User: What surface does this minibinder cover on its target, a DUF488 domain-containing protein from Cyanophyceae?

Target: MQSQSVGKIVTFGYGNRKDYDSFLHYLQVFEVKSVVDVRLNPRAWSRKWYGDSIAKFCELHNIEYSSQLALGNTSGSKHWIPPEDQDVKNSLLNVAQMLKKGSVLLLCAEMDSERCHRTEVAEKLQGLTQAPIEHLK

Starting binder: QFAGLSAAERRRLARRFARESRELYAFARENGLTDGIAPPPNPDDDDYEVEDVFPEYPLLRRRVRRYRRAQ

Structure prediction before any mutation:
């Protein structure tokens, strides 16, 4: 029997992490059901953090992975400028459906959420869903 | 693109791209331009490949150049 709870919006940046240990820890602690990659290009300095690598890891742990390019950022700064304004609403509605199943982790590269557009994405998603936000470290 | 290089040549090239990327990253970090980009690998570290570092270097370089033009 599962208790009813509102899924959380958690945000995560892989930074200079060399493995998945902290990522897995957070996925487990927050009972994350969906990882949403908000990078405009799901690539990195290491293949470990490419979108396809993260997807395989999530699949191994029965966690859904989704790359939402519409939720990417073209500005280069924390100020969110999506690549196509008209695609943002539908992408956020898709993520909102994932939140009905449980907690969602918004994934990007920057360790510090204050330097990343994922904070603005989380706030827009919260406006649609009323879900609480937690920025992981 | 790098398949014909010796292991030593690949290592030297990877170290060069990593060093140049760290220089660009330091500027980007000071100016709030690191969204979507993690710190590049340490050039003395041996846990990265030239095929990974090379594609990221031009992207970071383009971002920094665009910012400088807008100033």
């Amino acid at each position: 029997m599962q208790s009813q709870s509102v899924g959380k919006i958690v945000t995560f940046g892989y930074g200079n992490r060399k493995d998945y240990d902290s990522f897995l820890h957070y996925l487990q602690v927050f009972e994350v059901k969906s990882v949403v990659d908000v990078r405009l290009n799901p690539r990195a300095w290491s293949r470990k953090w490419y979108g396809d690598s993260i997807a395989k890891f999530c699949e191994l742990h029965n966690i859904e992975y989704s790359s939402q390019l519409a939720l990417g950022n073209t500005s280069g700064s924390k100020h969110w400028i999506p690549p196509e304004d008209q695609d943002v609403k539908n992408s956020l509605l898709n993520v909102a459906q994932m939140l009905k199943k449980g907690s969602v982790l918004l994934l990007c590269a920057e360790m510090d959420s204050e330097r990343c557009h994922r904070t603005e994405v989380a706030e827009k998603l919260q406006g649609l869903t009323q879900a609480p936000i937690e920025h992981l470290k | 693109q790098f398949a014909g290089l010796s292991a030593a040549e690949r290592r030297r090239l990877a170290r060069r791209f990593a060093r140049e990327s760290r220089e660009l990253y330091a500027f980007a970090r000071e100016n709030g331009l690191t969204d979507g980009i993690a710190p590049p690998p340490n050039p003395d570290d041996d846990d990265y490949e030239v095929e990974d570092v090379f594609p990221e270097y031009p992207l970071l370089r383009r971002r920094v150049r665009r910012y400088r033009r807008a100033q």

Expert: Mostly loops, including the target's Tyr14 to Lys18, Ala44 to Tyr50 and Asn73 to Ser77, plus Glu110 and the partly helical Arg115 to His117. The binder meets them with two helices and the connecting loop. All structures and binding effects here are computed, not measured.

User: Is phenylalanine in place of Arg63 a gain or a loss for binding?

Expert: A predicted loss. In the binder's second helix, arginine hydrogen-bonds to the backbone of target Gly76. Phenylalanine rests against target Ser75 and Gly76 but cannot make that bond, and new hydrogen bonds from binder Arg66 apparently don't compensate. The starting design remains the parent, the best so far.

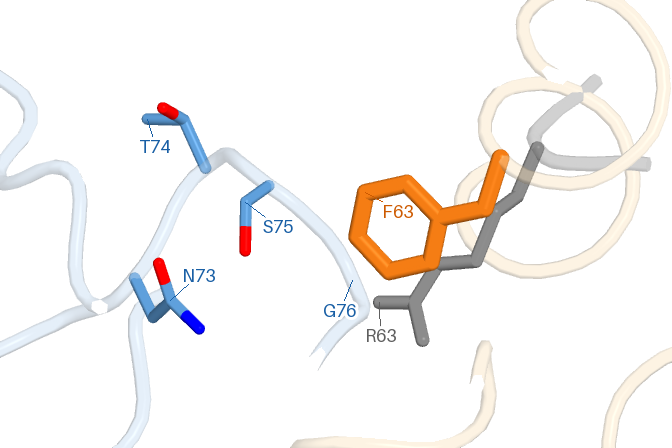
Phenylalanine (orange) in place of Arg63 (gray), with target Asn73 to Gly76 (blue). Only one of the repeated predictions is pictured each time, with dashes for its possible hydrogen bonds; the text counts only contacts that most of the models share.

User: Does methionine in place of Asp35 make a weaker or stronger partner?

Expert: Far weaker, the predictions suggest. This loop aspartate hydrogen-bonds to target Asn73, Gly76 and His117. The mutant cannot be placed reliably on the target, so its contacts are unknown; a long, nonpolar side chain probably suits this polar site poorly.

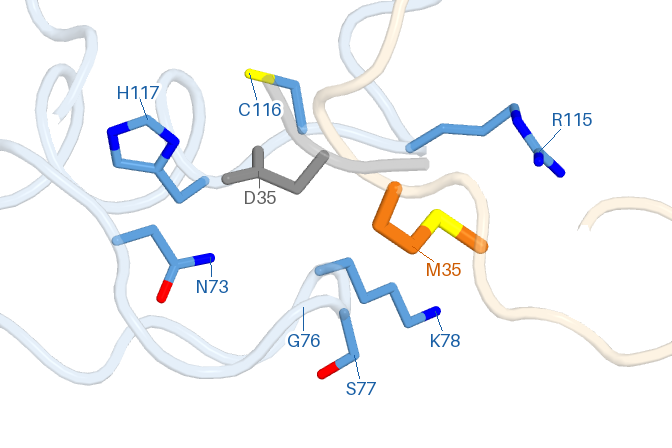
Methionine in place of Asp35, with target Asn73, Gly76 and His117.

User: Is the target bound less tightly with glutamate in place of Asp35?

Expert: Yes, much less tightly, as modelled. Glutamate keeps the charge and the bonds to target Asn73 and His117. However, both it and binder Thr34 lose their backbone bonds to target Gly76, and Thr34 also loses its bond to target Glu110. The extra carbon may displace the loop.

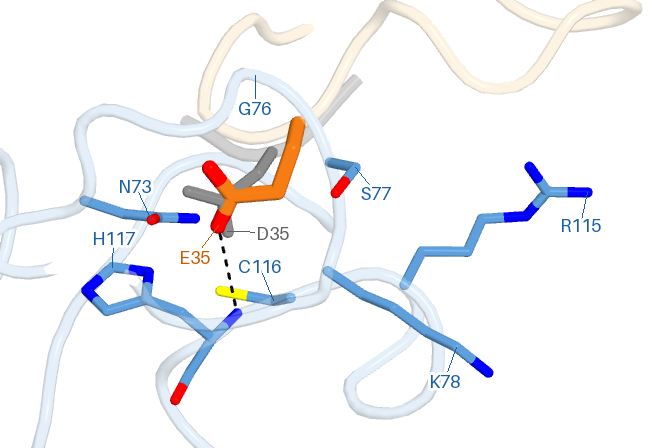
Glutamate in place of Asp35, with target Asn73, Gly76 and His117.

User: How does isoleucine in place of Pro40 stack up against the parent?

Expert: Behind it in predicted binding. Either residue lies against target Trp45 from the binder's loop, but binder Leu60 now loses touch with that ring. The bulkier, branched side chain may disturb the fit around it.

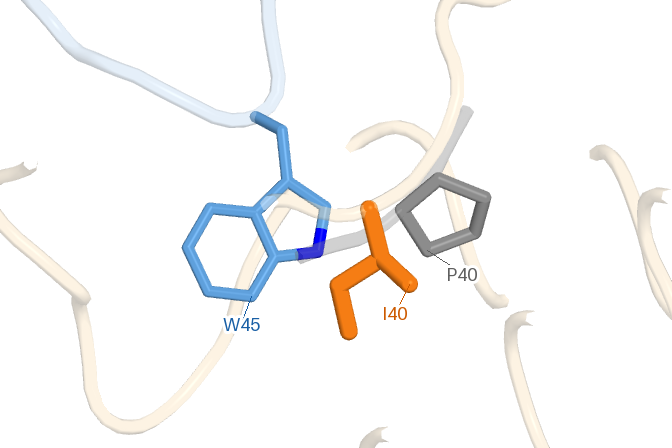
Isoleucine in place of Pro40, with target Trp45.

User: How does binding shift, if at all, with glutamine in place of Glu56?

Expert: Predicted binding shifts upward, and this mutant becomes the parent. Both residues press on target Ala44 and Trp45 from the second helix, and binder Asp52 adds contact with target Ser46. A neutral amide is probably easier than a charge to shield from water beside those nonpolar side chains.

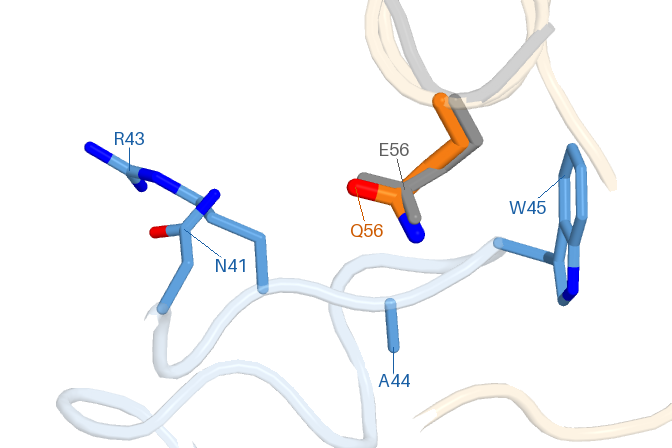
Glutamine in place of Glu56, with target Arg43, Ala44 and Trp45.

User: Evaluate the effect on affinity of aspartate in place of Leu60.

Expert: Computed affinity decreases sharply. Leucine in the second helix touches target Trp45, whereas aspartate finds no lasting partner. Binder Ile37 also loses Trp45, and binder Gln56 loses target Ala44. Introducing a charge seems to unsettle this hydrophobic cluster.

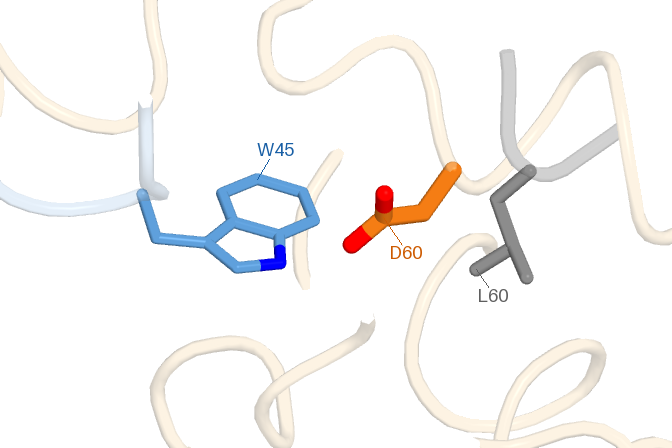
Aspartate in place of Leu60, with target Trp45.

User: Is phenylalanine in place of Asp35 a gain or a loss?

Expert: A large predicted loss. The ring lies against target Ser77, Lys78 and Arg115, making none of aspartate's hydrogen bonds. Binder Arg29 and Thr34 also lose bonds to target Arg115 and Glu110, respectively. The ring is probably too large for aspartate's niche.

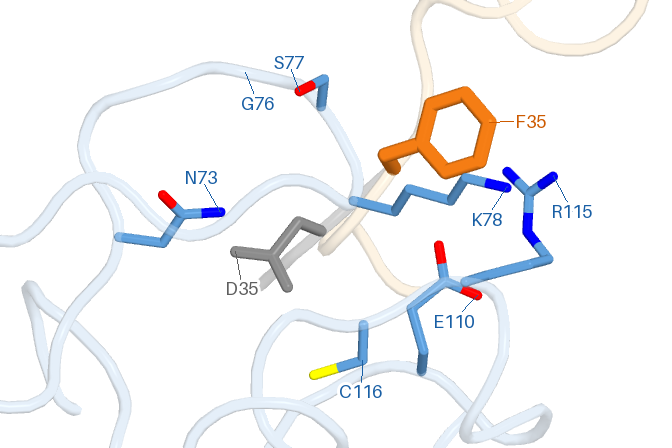
Phenylalanine in place of Asp35, with target Ser77, Lys78 and Arg115.

User: Is the mutant with serine in place of Asp35 a weaker or stronger partner?

Expert: Neither, by prediction, so the parent keeps aspartate. Serine preserves the hydrogen bonds to target Asn73, Gly76 and His117, and adds one to the backbone of target Ser77. Set beside glutamate, this suggests that being short and polar matters more here than being charged.

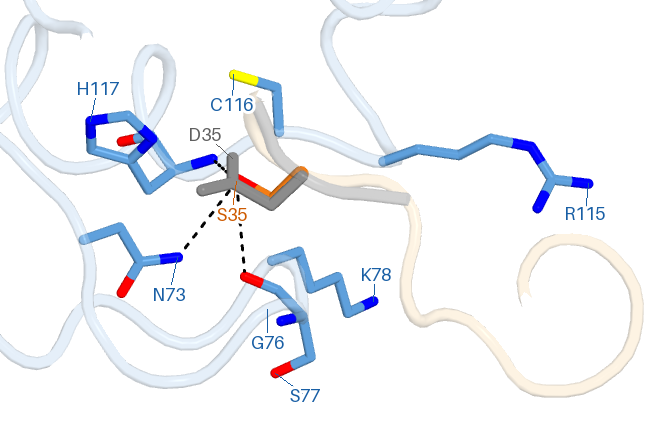
Serine in place of Asp35, with target Asn73, Gly76, Ser77 and His117.

User: Does threonine in place of Ser21 leave the target less tightly bound?

Expert: Yes, less tightly in the model. Both residues touch target Trp45 from the first helix, while binder Asp52 loses its hydrogen bond to target Tyr50. The added methyl may crowd the tryptophan, though the contacts don't establish that.

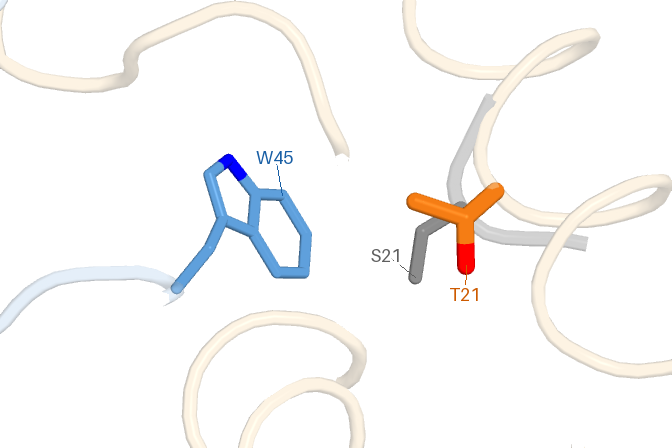
Threonine in place of Ser21, with target Trp45.

User: How does leucine in place of Pro40 compare with the parent?

Expert: Far behind on computed binding. Contact with target Trp45 persists, but binder Pro39 leaves target Gly15. Target Lys18 loses its salt bridge with binder Asp45 and gains a hydrogen bond with binder Asn42. Accommodating leucine appears to rearrange the loop.

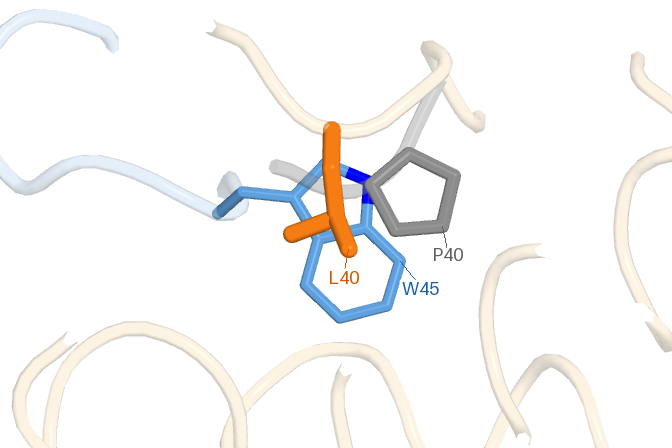
Leucine in place of Pro40, with target Trp45.

User: Does binding shift with leucine in place of Pro58?

Expert: It shifts upward in the predictions, making this mutant the parent, with Gln56 retained. Neither residue steadily touches the target, and binder Asp52 merely trades contact with target Ser46 for Tyr50. Proline lacks the backbone hydrogen used in helical bonding, so leucine may steady the second helix.

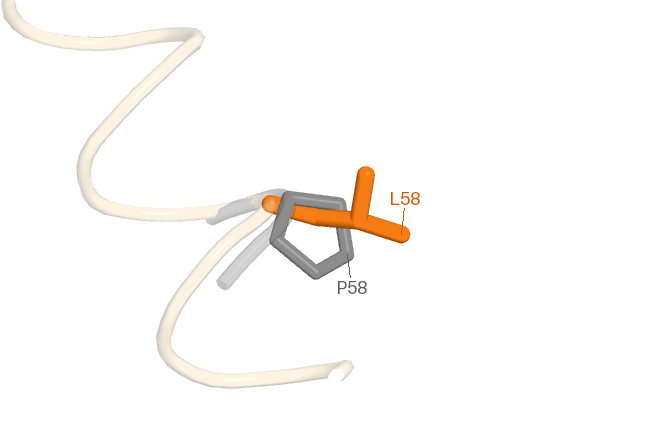
Leucine in place of Pro58, with no target residue near enough to show.

User: Evaluate alanine in place of Pro40.

Expert: It has no discernible effect on predicted affinity, so proline stays. Alanine still touches target Trp45, and the backbone of binder Pro39 gains a hydrogen bond to that residue. Small size seems more important here than proline's ring.

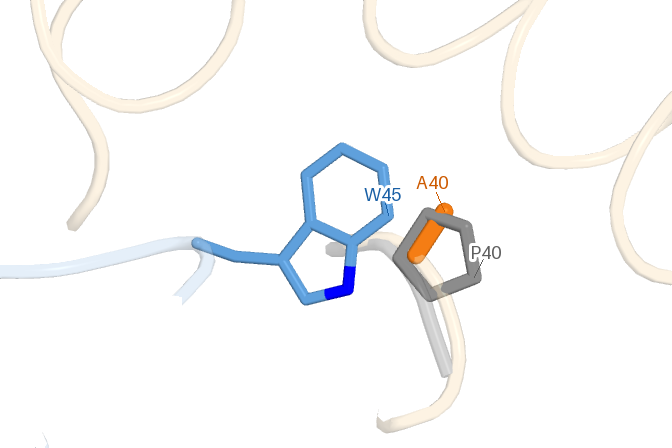
Alanine in place of Pro40, with target Trp45.

User: Is glutamate in place of Asp45 a gain or a loss?

Expert: A wash, as computed, and the parent stands. Either acid in the binder's loop forms a salt bridge with target Lys18, whose flexible side chain can presumably absorb the difference in length.

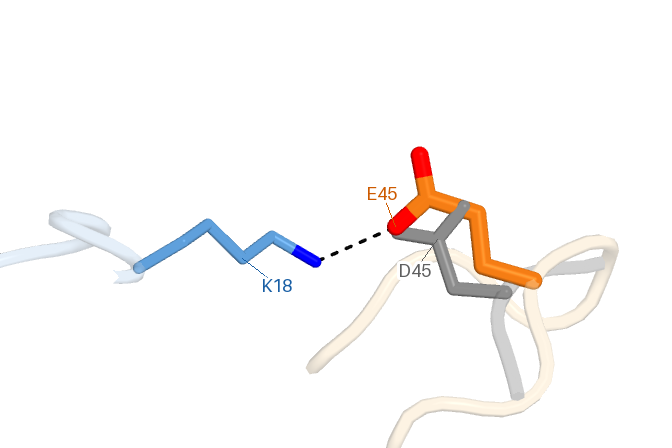
Glutamate in place of Asp45, with target Lys18.

User: Does phenylalanine in place of Tyr57 make a weaker or stronger partner?

Expert: Neither, in the model, so tyrosine stays. Both rings only graze target Trp45 from the second helix, suggesting that the hydroxyl contributes little.

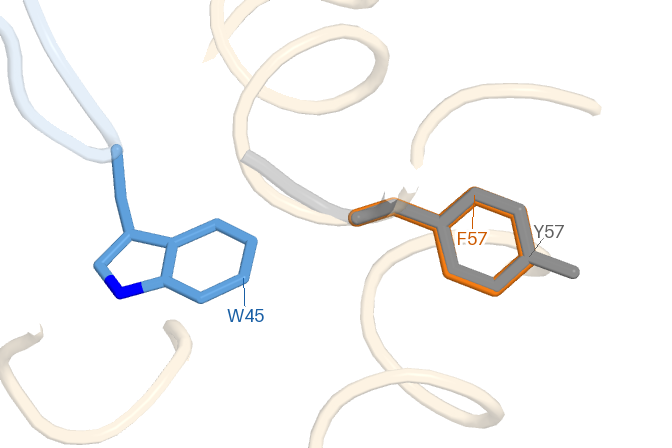
Phenylalanine in place of Tyr57, with target Trp45.

User: Is the target held less tightly with tryptophan in place of Pro39?

Expert: No, about equally tightly by prediction, and the parent is unchanged. Proline touches target Gly15 and Asn16. Tryptophan keeps only Asn16, but its backbone gains a hydrogen bond to target Trp45, perhaps an even trade.

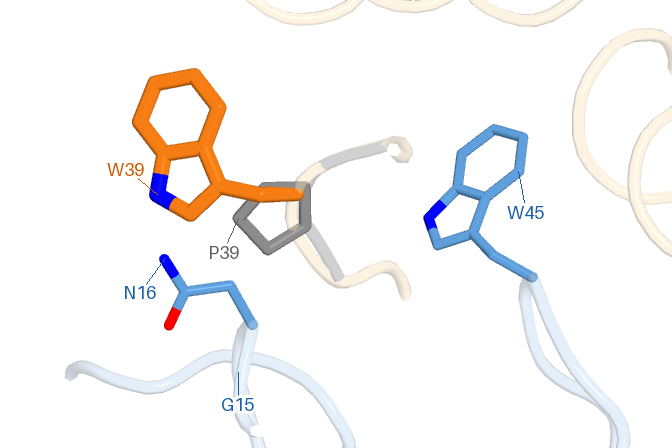
Tryptophan in place of Pro39, with target Gly15, Asn16 and Trp45.

User: How does threonine in place of Gly32 stack up?

Expert: Roughly level in modelled binding, so it isn't carried forward. This loop glycine skims target Gly76, Ser77 and Lys78, and threonine also brushes target Arg115. Such glancing contacts probably count for little.

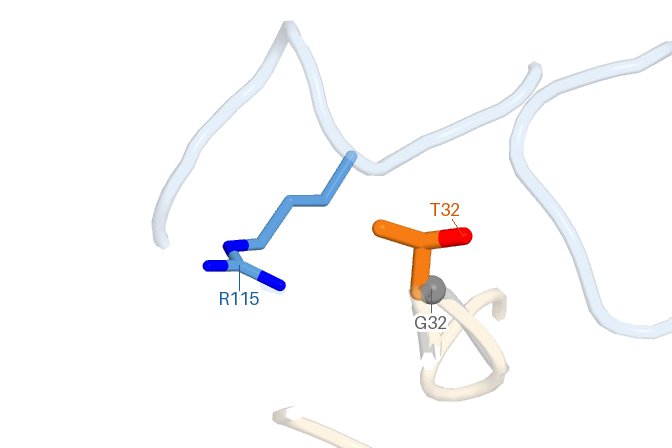
Threonine in place of Gly32, with target Arg115.

User: How does binding shift, if at all, with leucine in place of Ala38?

Expert: Predicted binding shifts steeply downward. This loop alanine sits against target Tyr14 and Gly15, its backbone hydrogen-bonded to target Trp45. Leucine keeps all that and adds packing against target Trp45 and Ala109, but binder Asp35 and Asp47 lose packing against target Asn73 and Lys18, respectively. Its bulk may lever the loop out of position.

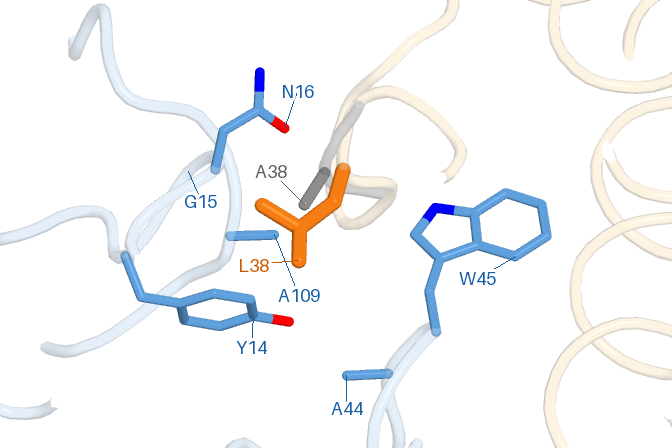
Leucine in place of Ala38, with target Tyr14, Gly15, Trp45 and Ala109.

User: Evaluate the effect on affinity of phenylalanine in place of Pro40.

Expert: Expected affinity decreases. Like proline, phenylalanine meets target Trp45, but binder Asp47 loses its salt bridge and packing with target Lys18. As with isoleucine and leucine, a larger residue here seems to cost contacts elsewhere.

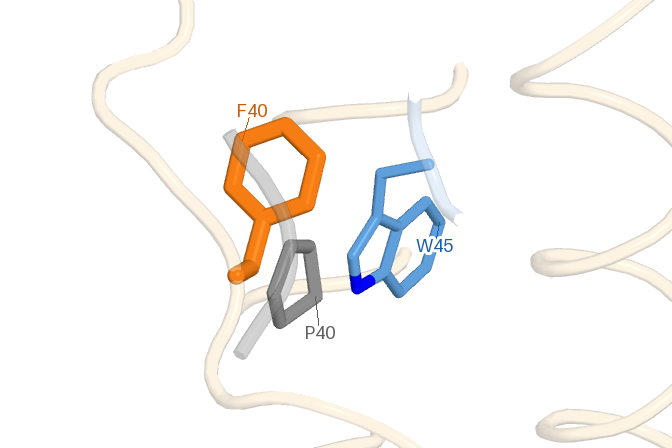
Phenylalanine in place of Pro40, with target Trp45.

User: Which design comes out best overall?

Expert: The one with glutamine in place of Glu56 and leucine in place of Pro58. It is predicted to bind far better than the starting design, and its interface is modelled with confidence.

Final binder: QFAGLSAAERRRLARRFARESRELYAFARENGLTDGIAPPPNPDDDDYEVEDVFPQYLLLRRRVRRYRRAQ

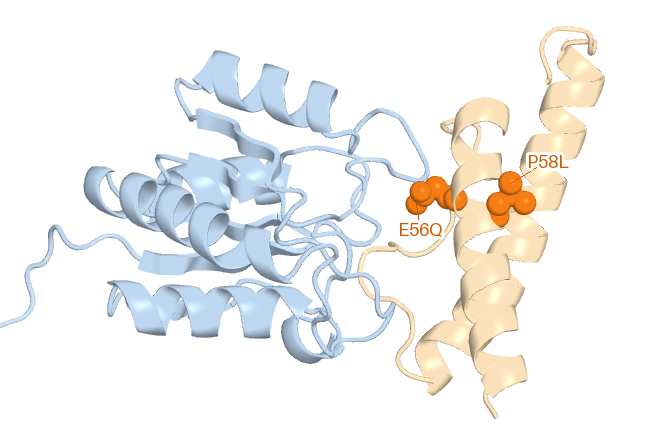
The whole final complex, with the target pale blue, the binder pale orange, and binder Gln56 and Leu58 as orange spheres.

User: What does this target want from a binder?

Expert: The predictions favor a snug, uncharged surround for target Trp45, supplied by binder Ser21, Ile37, Pro40, Pro41, Val53, Gln56 and Leu60. Within it, they prefer serine to threonine at 21, proline or alanine at 40, glutamine to glutamate at 56, and leucine to aspartate at 60. Leucine is favored over proline at 58, possibly for helix stability.

In the binder's loop, they favor a short hydrogen-bonding residue at 35, aspartate or serine, and a small one at 38. Around these, binder Arg29 pairs with target Glu110, binder acids at 45 and 47 with target Lys18, binder Asp52 with target Arg47, and binder Arg63 with the backbone of target Gly76. Binder positions 32, 39, 45 and 57 each tolerate the one substitute tried.

The predictions argue against long or bulky side chains at binder positions 35, 38 and 40, an acid at 60, and trading Arg63's hydrogen bond for a nonpolar ring.